Client: What chemical problem does this site on Hungatella hathewayi cytidylate kinase pose for a nanobody?

Consultant: Its helices and loops mix greasy and aromatic side chains with acidic and basic ones. A binder has to cover nonpolar surface while leaving polar groups with partners or access to water. The structures and binding effects we discuss are all computed, and none is measured.

Client: The target sequence is: MERAITISREFGSGGRELGVRLAESLGIPFYDKELISMAAEESDMPEDAFLHYDENMPLIKDPLDRHFYSPFSSIYQVPMSDQIFLAQSRVIRKLAEQGPCVIVGRCADMVLENSVNLFIYAKMKDRIRRMNSLETGVDPVKMESRIREVDRKRKDYYQYYTGNEWGKAQNYHLSLESGLVGVDGCLKAVLAYLESVQ

The starting nanobody is: DVQLVESGGGVVQPGGSLRLSCVASGYTSPIELTGWYRQAPGKEREKVAHIISERIINYADSAKGRFTISRDESKNTVYLQMNSLRPEDTAAYYCRAIFDTPGESYWGQGTLVTVSS

Folding the sequences together gives this model.
């Protein structure tokens, strides 16, 4: 297996956990939060800016992204959100060139030209149940609202940069519902799929 | 010095077409992102279309199906073909380039597009 594997996922679907287990099973690196630190180091930008804009669509009124007309081109009007996306994309490409790996989110399926692209989803009730077991004390009504907000941000970010519909089956090689079979069942399905990939 | 110069704006009737051009000069590293943005009077600047890594193209919902972004590397030029223009497309249009060199982002001075009958 010489290709990177990308995992896009609904919040609370277990997609990140699948990615960790898949990387372990294949004996290859796993990247998620590490992309933030690597991109910050490579771009000489503060890590806090990356955390703010990681998988968030640019806000035009955000002071870091404000623009105005000038009679001359400005070389220092830098929209932080686009710079952060591009810095992460450069890291993603570099990591995929070093060998097979698993990369979570951040439009890696579009940034990479030759990856195996997965989408992991689940019913809302299963996602609430999973997240409540991980984050005790959260009101279930507030958990659903949080799940919807995270999904909306991921959808908006993906669509803003790539132009593709987030989660549309035709945009991925394999889309798996995790509520029925669990992360373990999804892992078996992915491994079987990968056996057929050239 | 890096310069981006837009042209092709003007006054056009609804349903009409315009082709905007943005000529880039004075750069030595590859362009990682290029695109067109617009700002209508009293509104915030917004993305119209962009090209990332010469292959990832996206349009704002308001532009899909009517506008086409393209790049001619031999002329260092980025185009925006605007068809089926509407009065709400009236704005100053700006081109932008972000280079592979970290921290390097530039804007053109803008070209005015007015769509009115």
């Amino acid at each position: 297996m010489e290709r990177a594997i990308t995992i896009s996922r609904e919040f609370g679907s277990g997609g990140r956990e699948l990615g960790v287990r898949l990387a372990e099973s294949l004996g290859i690196p796993f990247y998620d939060k590490e992309l933030i630190s690597m991109a910050a180091e490579e771009s000489d930008m503060p890590e806090d800016a990356f955390l703010h804009y990681d998988e968030n669509m640019p806000l035009i009124k955000d002071p870091l992204d404000r623009h105005f007309y000038s009679p001359f081109s400005s070389i220092y009007q830098v929209p932080m959100s686009d710079q952060i996306f591009l810095a992460q994309s450069r890291v993603i490409r570099k990591l995929a060139e070093q060998g097979p790996c698993v990369i979570v989110g951040r439009c890696a399926d579009m940034v990479l030209e030759n990856s195996v692209n997965l989408f992991i989803y689940a019913k809302m009730k299963d996602r609430i149940r999973r997240m409540n077991s991980l984050e005790t004390g959260v009101d279930p009504v507030k958990m659903e609202s949080r799940i919807r907000e995270v999904d909306r941000k991921r959808k908006d970010y993906y669509q803003y940069y790539t132009g593709n519909e987030w989660g549309k089956a035709q945009n991925y090689h394999l889309s798996l519902e995790s509520g029925l079979v669990g992360v373990d069942g999804c892992l078996k399905a992915v491994l079987a799929y990968l056996e057929s990939v050239q | 010095d890096v310069q981006l110069v837009e042209s092709g704006g003007g006054v056009v009737q609804p349903g009409g077409s315009l082709r905007l051009s943005c000529v880039a000069s004075g750069y030595t590293s590859p362009i990682e992102l290029t695109g067109w943005y617009r700002q209508a009077p009293g509104k915030e600047r917004e993305k119209v279309a962009h090209i990332i890594s010469e292959r990832i193209i996206n349009y704002a919902d308001s532009a899909k199906g009517r506008f086409t972004i393209s790049r001619d590397e031999s002329k260092n030029t980025v185009y925006l073909q605007m068809n089926s223009l509407r009065p709400e497309d009236t704005a100053a249009y700006y081109c932008r380039a972000i280079f592979d060199t970290p921290g390097e982002s530039y804007w053109g001075q803008g070209t005015l597009v007015t769509v009115s009958s």

Consultant: Numbering runs sequentially along each chain rather than by an antibody scheme. Each trial makes one replacement in the binder and is compared with the running best.

Client: Does the Ile56→Arg variant, changed in CDR2, bind less or more avidly than the starting design?

Consultant: Far less avidly, by prediction, so Ile56 stays. Isoleucine rests against the target's Met110 and Thr162, whereas the arginine variant cannot be placed reliably on the target. A long, charged side chain probably suits this largely nonpolar spot poorly.

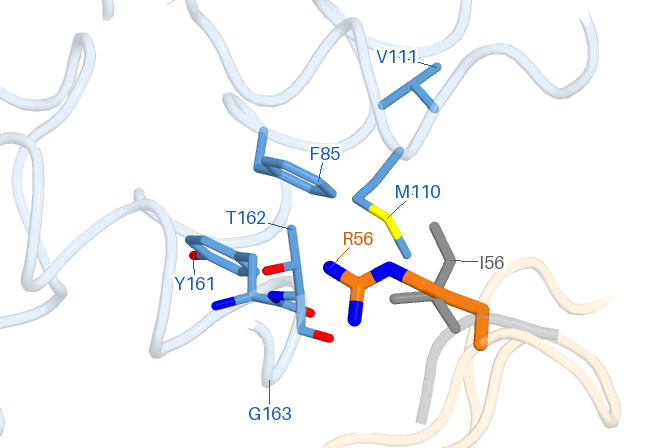
Ile56→Arg laid onto the earlier pose near Met110, Val111 and Thr162, with the old side chain gray, the new one orange and target residues blue. These views use one predicted model apiece and draw its polar contacts as dashes; the text counts only contacts that most of the models share.

Client: Does Ser105→Glu, in CDR3, make the association less stable?

Consultant: No, it is predicted to become more stable, and this is now the running best. Serine only grazes the target's Gln77, Val78, Pro79 and Gln83, while glutamate settles against Val78. No salt bridge appears, so firmer contact with the valine may be what helps.

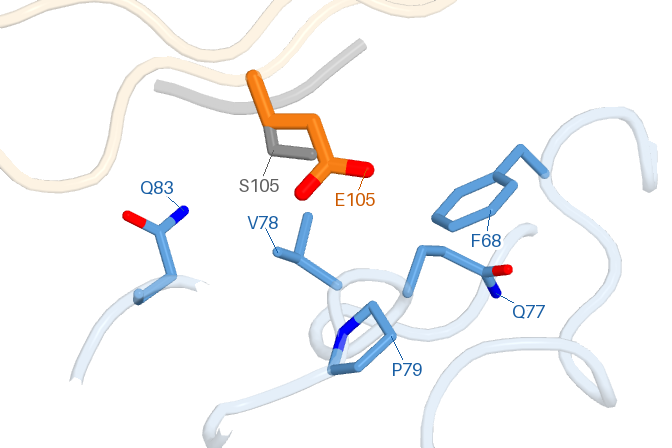
Ser105→Glu with the target's Gln77, Val78, Pro79 and Gln83.

Client: Is Leu33→Met in CDR1 worth it?

Consultant: Probably, yes. A gain in binding is predicted, and we keep it. Leucine touches the target's Leu86; the longer, flexible methionine reaches Asp82 too. The binder also repositions: its Lys47 trades a hydrogen bond to the backbone of target Tyr160 for one to the side chain, and its His50 stops resting on that residue. The gain may therefore extend beyond methionine's own contacts.

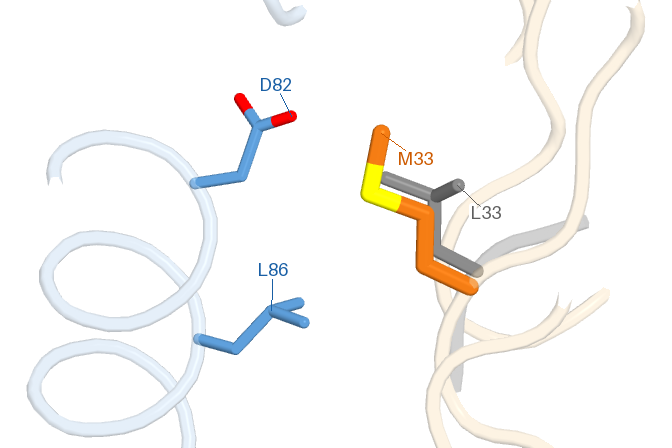
Leu33→Met with the target's Asp82 and Leu86.

Client: Is Ile56→Met bad news for binding?

Consultant: No, the prediction is good news, and it joins the running best. Methionine keeps the target's Met110 and Thr162 and adds Val111, plausibly because it offers reach without arginine's charge. The binder's His50 regains contact with target Tyr160 and hydrogen-bonds to its backbone. Binder Arg55 loses its salt bridge to target Glu113 and moves a backbone hydrogen bond from Val111 to Asp109.

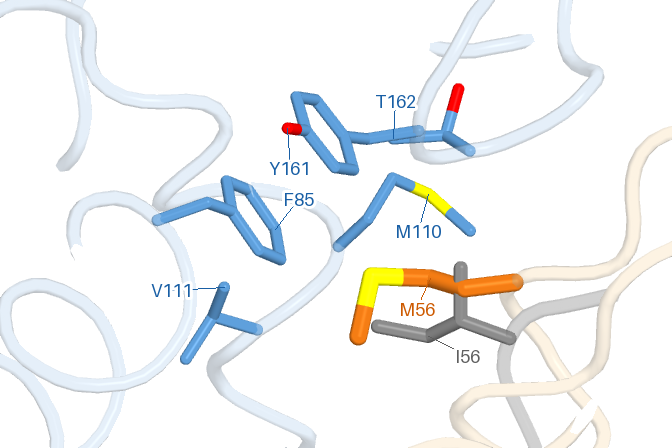
Ile56→Met with the target's Met110, Val111 and Thr162.

Client: Does Thr101→Lys in CDR3 bind less or more avidly?

Consultant: About equally avidly in the model, so threonine stays. Neither side chain keeps hold of the target, leaving the new charge without a partner there. Elsewhere, binder Ile52 gains contact with target Tyr161, and binder Lys47 loses its hydrogen bond to Tyr160.

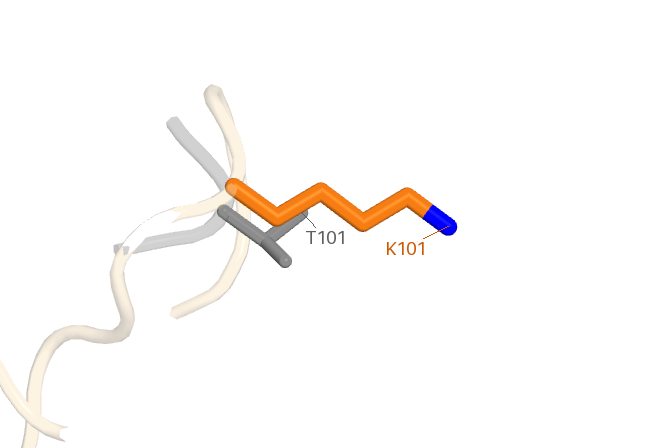
Thr101→Lys, with no target residue close enough to draw.

Client: Does Asp100→Tyr, next door, destabilize the association?

Consultant: No, predicted stability is about the same, and we retain aspartate. It forms a salt bridge with the target's Arg90, whereas tyrosine lies against that arginine. Aromatic rings pair well with arginine, so one interaction may substitute for the other.

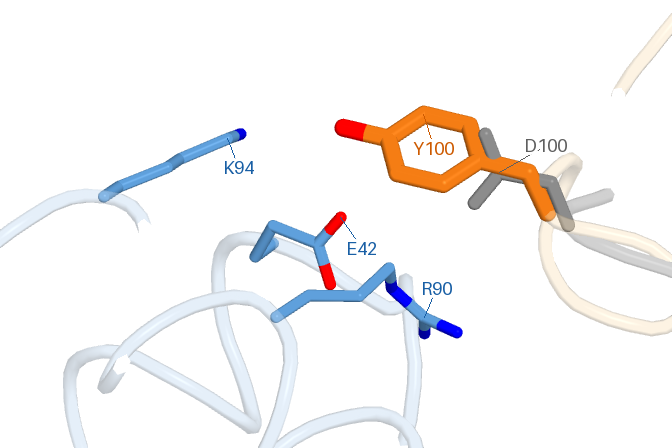
Asp100→Tyr with the target's Glu42, Arg90 and Lys94.

Client: What about Ile57→Val in CDR2? Worth it?

Consultant: Not for binding; no change is expected, so we leave it. Both residues hydrogen-bond to the target's Thr162, backbone to backbone, and removing a side-chain carbon leaves that intact.

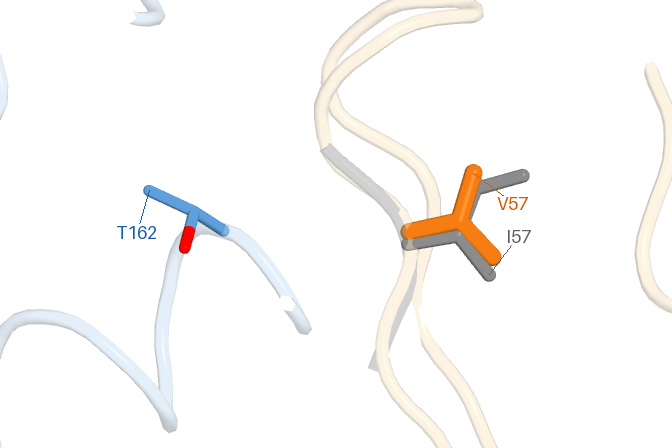
Ile57→Val with the target's Thr162.

Client: Is Ile57→Arg bad news?

Consultant: Neither good nor bad, by prediction, and isoleucine stays. The backbone bond to target Thr162 survives, and binder Asn58 gains contact with target Gly163. This position apparently tolerates a charge because it binds through its main chain.

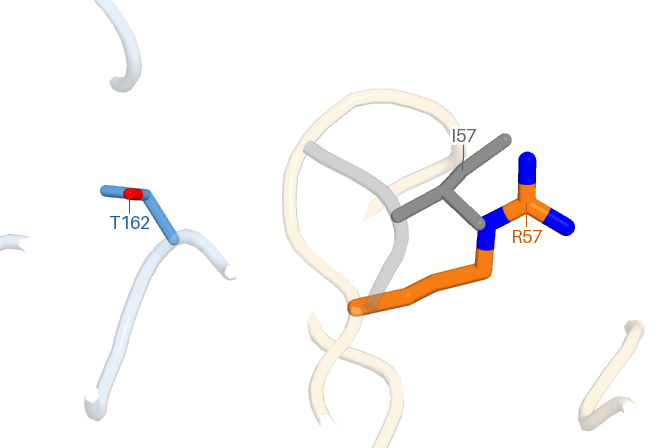
Ile57→Arg with the target's Thr162.

Client: Does Ile98→Arg in CDR3 bind less or more avidly?

Consultant: Far less avidly in the prediction, so it is dropped. Isoleucine sits against the target's Leu86. Arginine touches both Leu86 and Asp82, but forms no salt bridge, and the binder shifts. Bulk and charge beside that leucine probably cost more than the added contact returns.

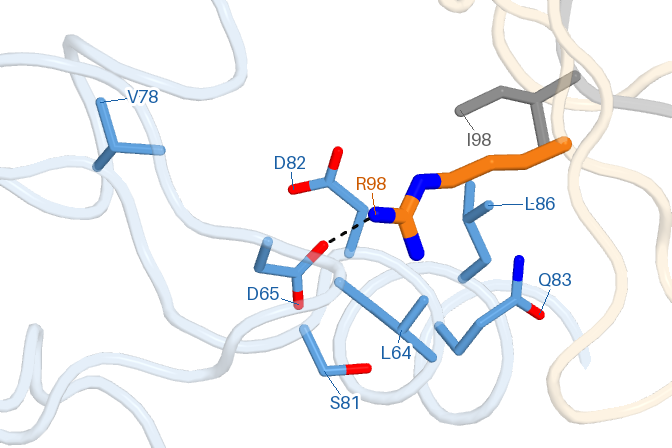
Ile98→Arg with the target's Asp82, Gln83 and Leu86.

Client: Does Gly103→Arg, also in CDR3, make the complex less stable?

Consultant: No, computed stability is about the same, and glycine remains. Glycine skims the target's Gln83; arginine also brushes Ser43, Met45 and Val78, but grips none of them. Binder Glu105 picks up target Gln77, without evident benefit.

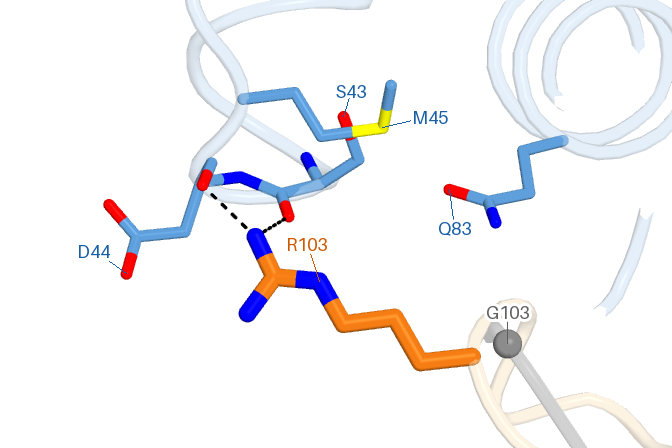
Gly103→Arg with the target's Ser43, Met45 and Gln83.

Client: Would Glu105→Gln be worthwhile?

Consultant: Not for binding; no change is predicted, so glutamate stays. Glutamine keeps the target's Val78, leans on Gln77 and hydrogen-bonds to the backbones of Phe68 and Gln77. Binder Tyr37 gains target Tyr69, while binder Met33 loses Leu86. These changes may cancel, and the negative charge looks dispensable.

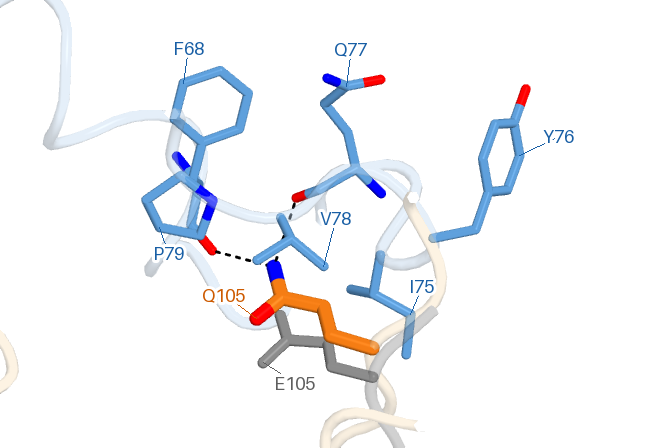
Glu105→Gln with the target's Phe68, Gln77 and Val78.

Client: Is Ile52→Gly in CDR2 bad news?

Consultant: Yes, very bad news in the model, and we keep isoleucine. It covers the target's Phe85, which glycine cannot do. The binder moves: its Met33 leaves target Asp82 for Phe85, and its Glu105 leaves Val78 to hydrogen-bond with Gln83. That rearrangement apparently cannot make up for the lost hydrophobic cover.

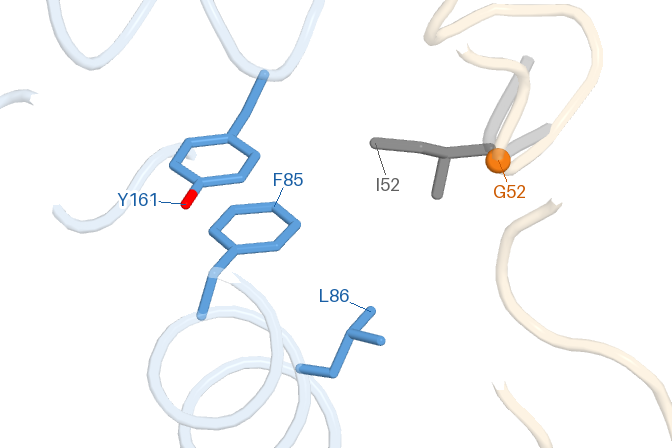
Ile52→Gly with the target's Phe85, Leu86 and Tyr161.

Client: Does Met33→Phe bind less or more avidly?

Consultant: About equally avidly, as predicted, so methionine stays. The ring meets the same target residues, Asp82 and Leu86, suggesting that either side chain spans them. The binder's Arg55, Asn58 and Ile98 gain target Glu113, Gly163 and Gln83 respectively, while its Glu105 loses Val78.

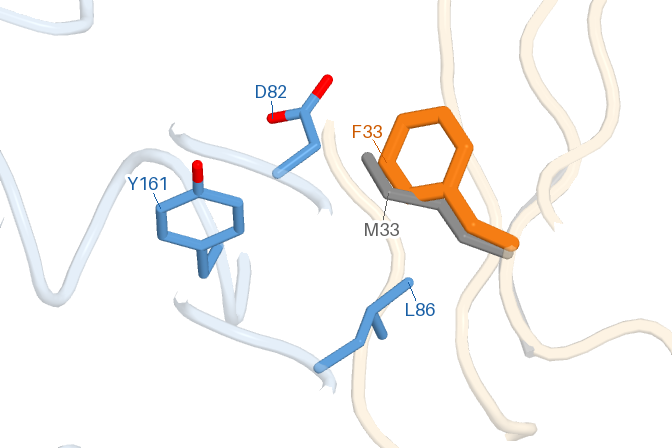
Met33→Phe with the target's Asp82, Leu86 and Tyr161.

Client: Does His50→Val in CDR2 make the association less stable?

Consultant: Yes, it is predicted to be far less stable, so histidine remains. Histidine nestles against the target's Tyr160 and Tyr161 and hydrogen-bonds to both backbones. Valine, shorter and nonpolar, holds neither, and binder Lys47 also loses its bond to Tyr160. Binder Met33 and Ile52 gain contact with Tyr161, but that seems a poor substitute for a ring that also forms hydrogen bonds.

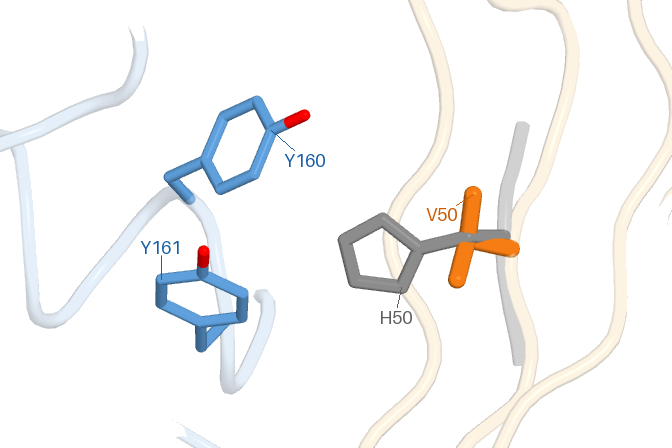
His50→Val with the target's Tyr160 and Tyr161.

Client: Is Glu105→Ala worth making?

Consultant: Not for binding; no change is expected, and we pass it over. Even alanine touches the target's Val78, so length seems unnecessary. The earlier gain may reflect replacing serine's small polar side chain with one that presents carbon to the valine.

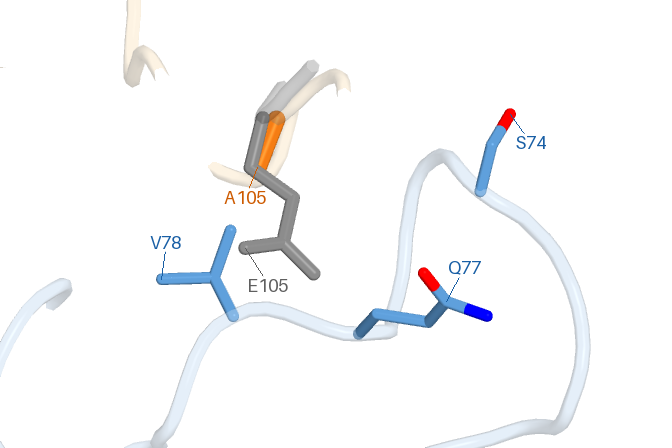
Glu105→Ala with the target's Ser74, Gln77 and Val78.

Client: Is Ile57→Glu bad news?

Consultant: Neither good nor bad in the prediction, so isoleucine stays. The backbone bond to target Thr162 gives way to glancing contact with Thr162 and Gly163, and binder Lys47 stops resting on Tyr160. Binder Arg55 and Asn58 gain target Glu113 and Gly163, which may compensate.

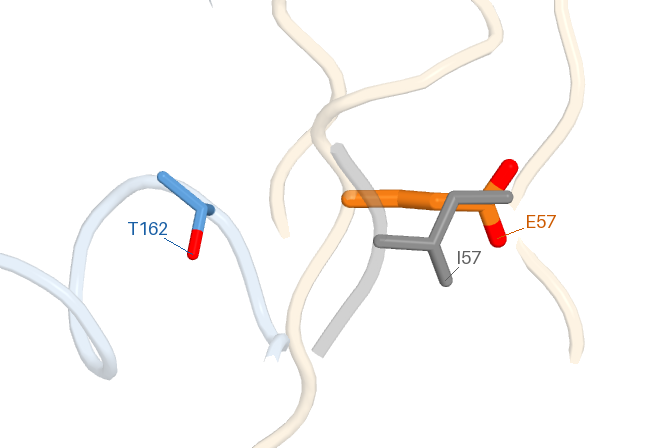
Ile57→Glu with the target's Thr162.

Client: Does Glu105→Met bind less or more avidly?

Consultant: The model has it about equally avid, and glutamate is retained. Methionine keeps the target's Val78 and adds Pro79, but covering more of this loop appears to bring nothing further.

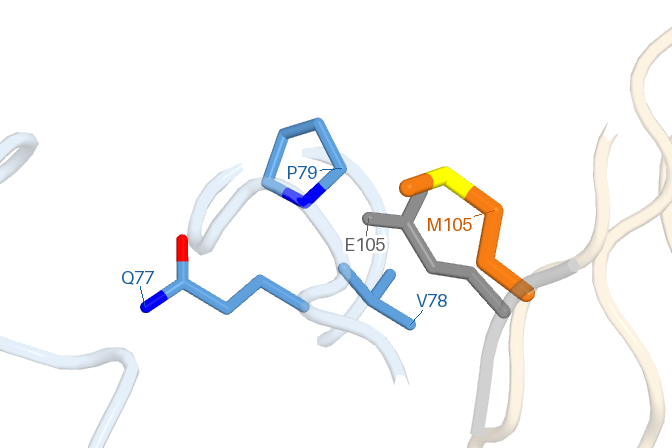
Glu105→Met with the target's Gln77, Val78 and Pro79.

Client: Does Glu104→Asn in CDR3 destabilize the association?

Consultant: No, predicted stability is about the same, so it is not adopted. Neither residue makes lasting contact with the target, which may be why losing the charge matters little. Binder Ile52 gains target Tyr161.

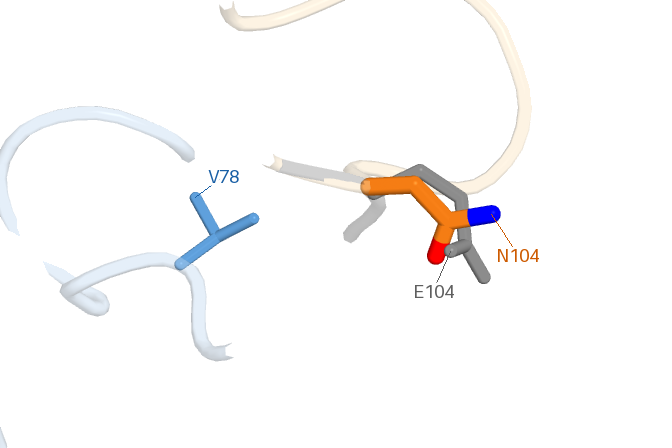
Glu104→Asn with the target's Val78.

Client: Which design is best overall?

Consultant: The one carrying Ser105→Glu, Leu33→Met and Ile56→Met. It is predicted to bind far better than the start, with a confidently modelled interface.

Its sequence is: DVQLVESGGGVVQPGGSLRLSCVASGYTSPIEMTGWYRQAPGKEREKVAHIISERMINYADSAKGRFTISRDESKNTVYLQMNSLRPEDTAAYYCRAIFDTPGEEYWGQGTLVTVSS

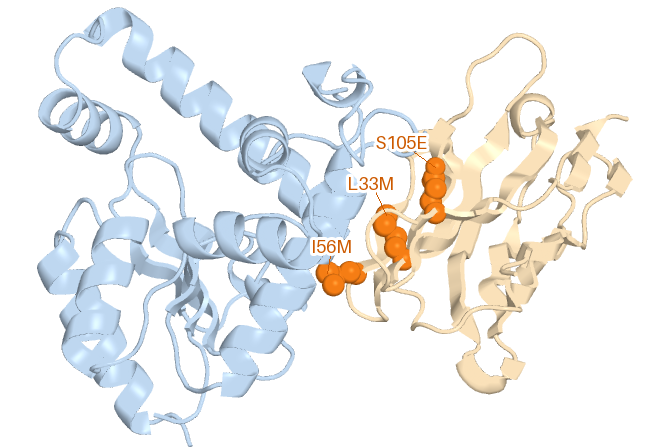
The final complex, with the target pale blue, the binder pale orange and the side chains changed by Leu33→Met, Ile56→Met and Ser105→Glu as orange spheres.

Client: So what does this target want from a binder?

Consultant: The predictions favor hydrophobic cover combined with hydrogen bonds to the target's backbone. Binder His50 supplies both at target Tyr160 and Tyr161, while binder Ile52 covers Phe85 and Ile98 covers Leu86. They favor methionine at binder position 56, against target Met110, Val111 and Thr162, and methionine or phenylalanine at 33, across Asp82 and Leu86. At 105, glutamate, glutamine, alanine and methionine all serve against target Val78.

Salt bridges link binder Glu32 to target Arg90 and Arg93, Arg96 to Asp82, and Asp100 to Arg90, though only the last is probed, and tyrosine does as well there. Binder positions 57, 101, 103 and 104 tolerate the replacements tried. The predictions argue against arginine at 56 or 98, stripping the side chain from 52, and trading His50 for a small nonpolar residue.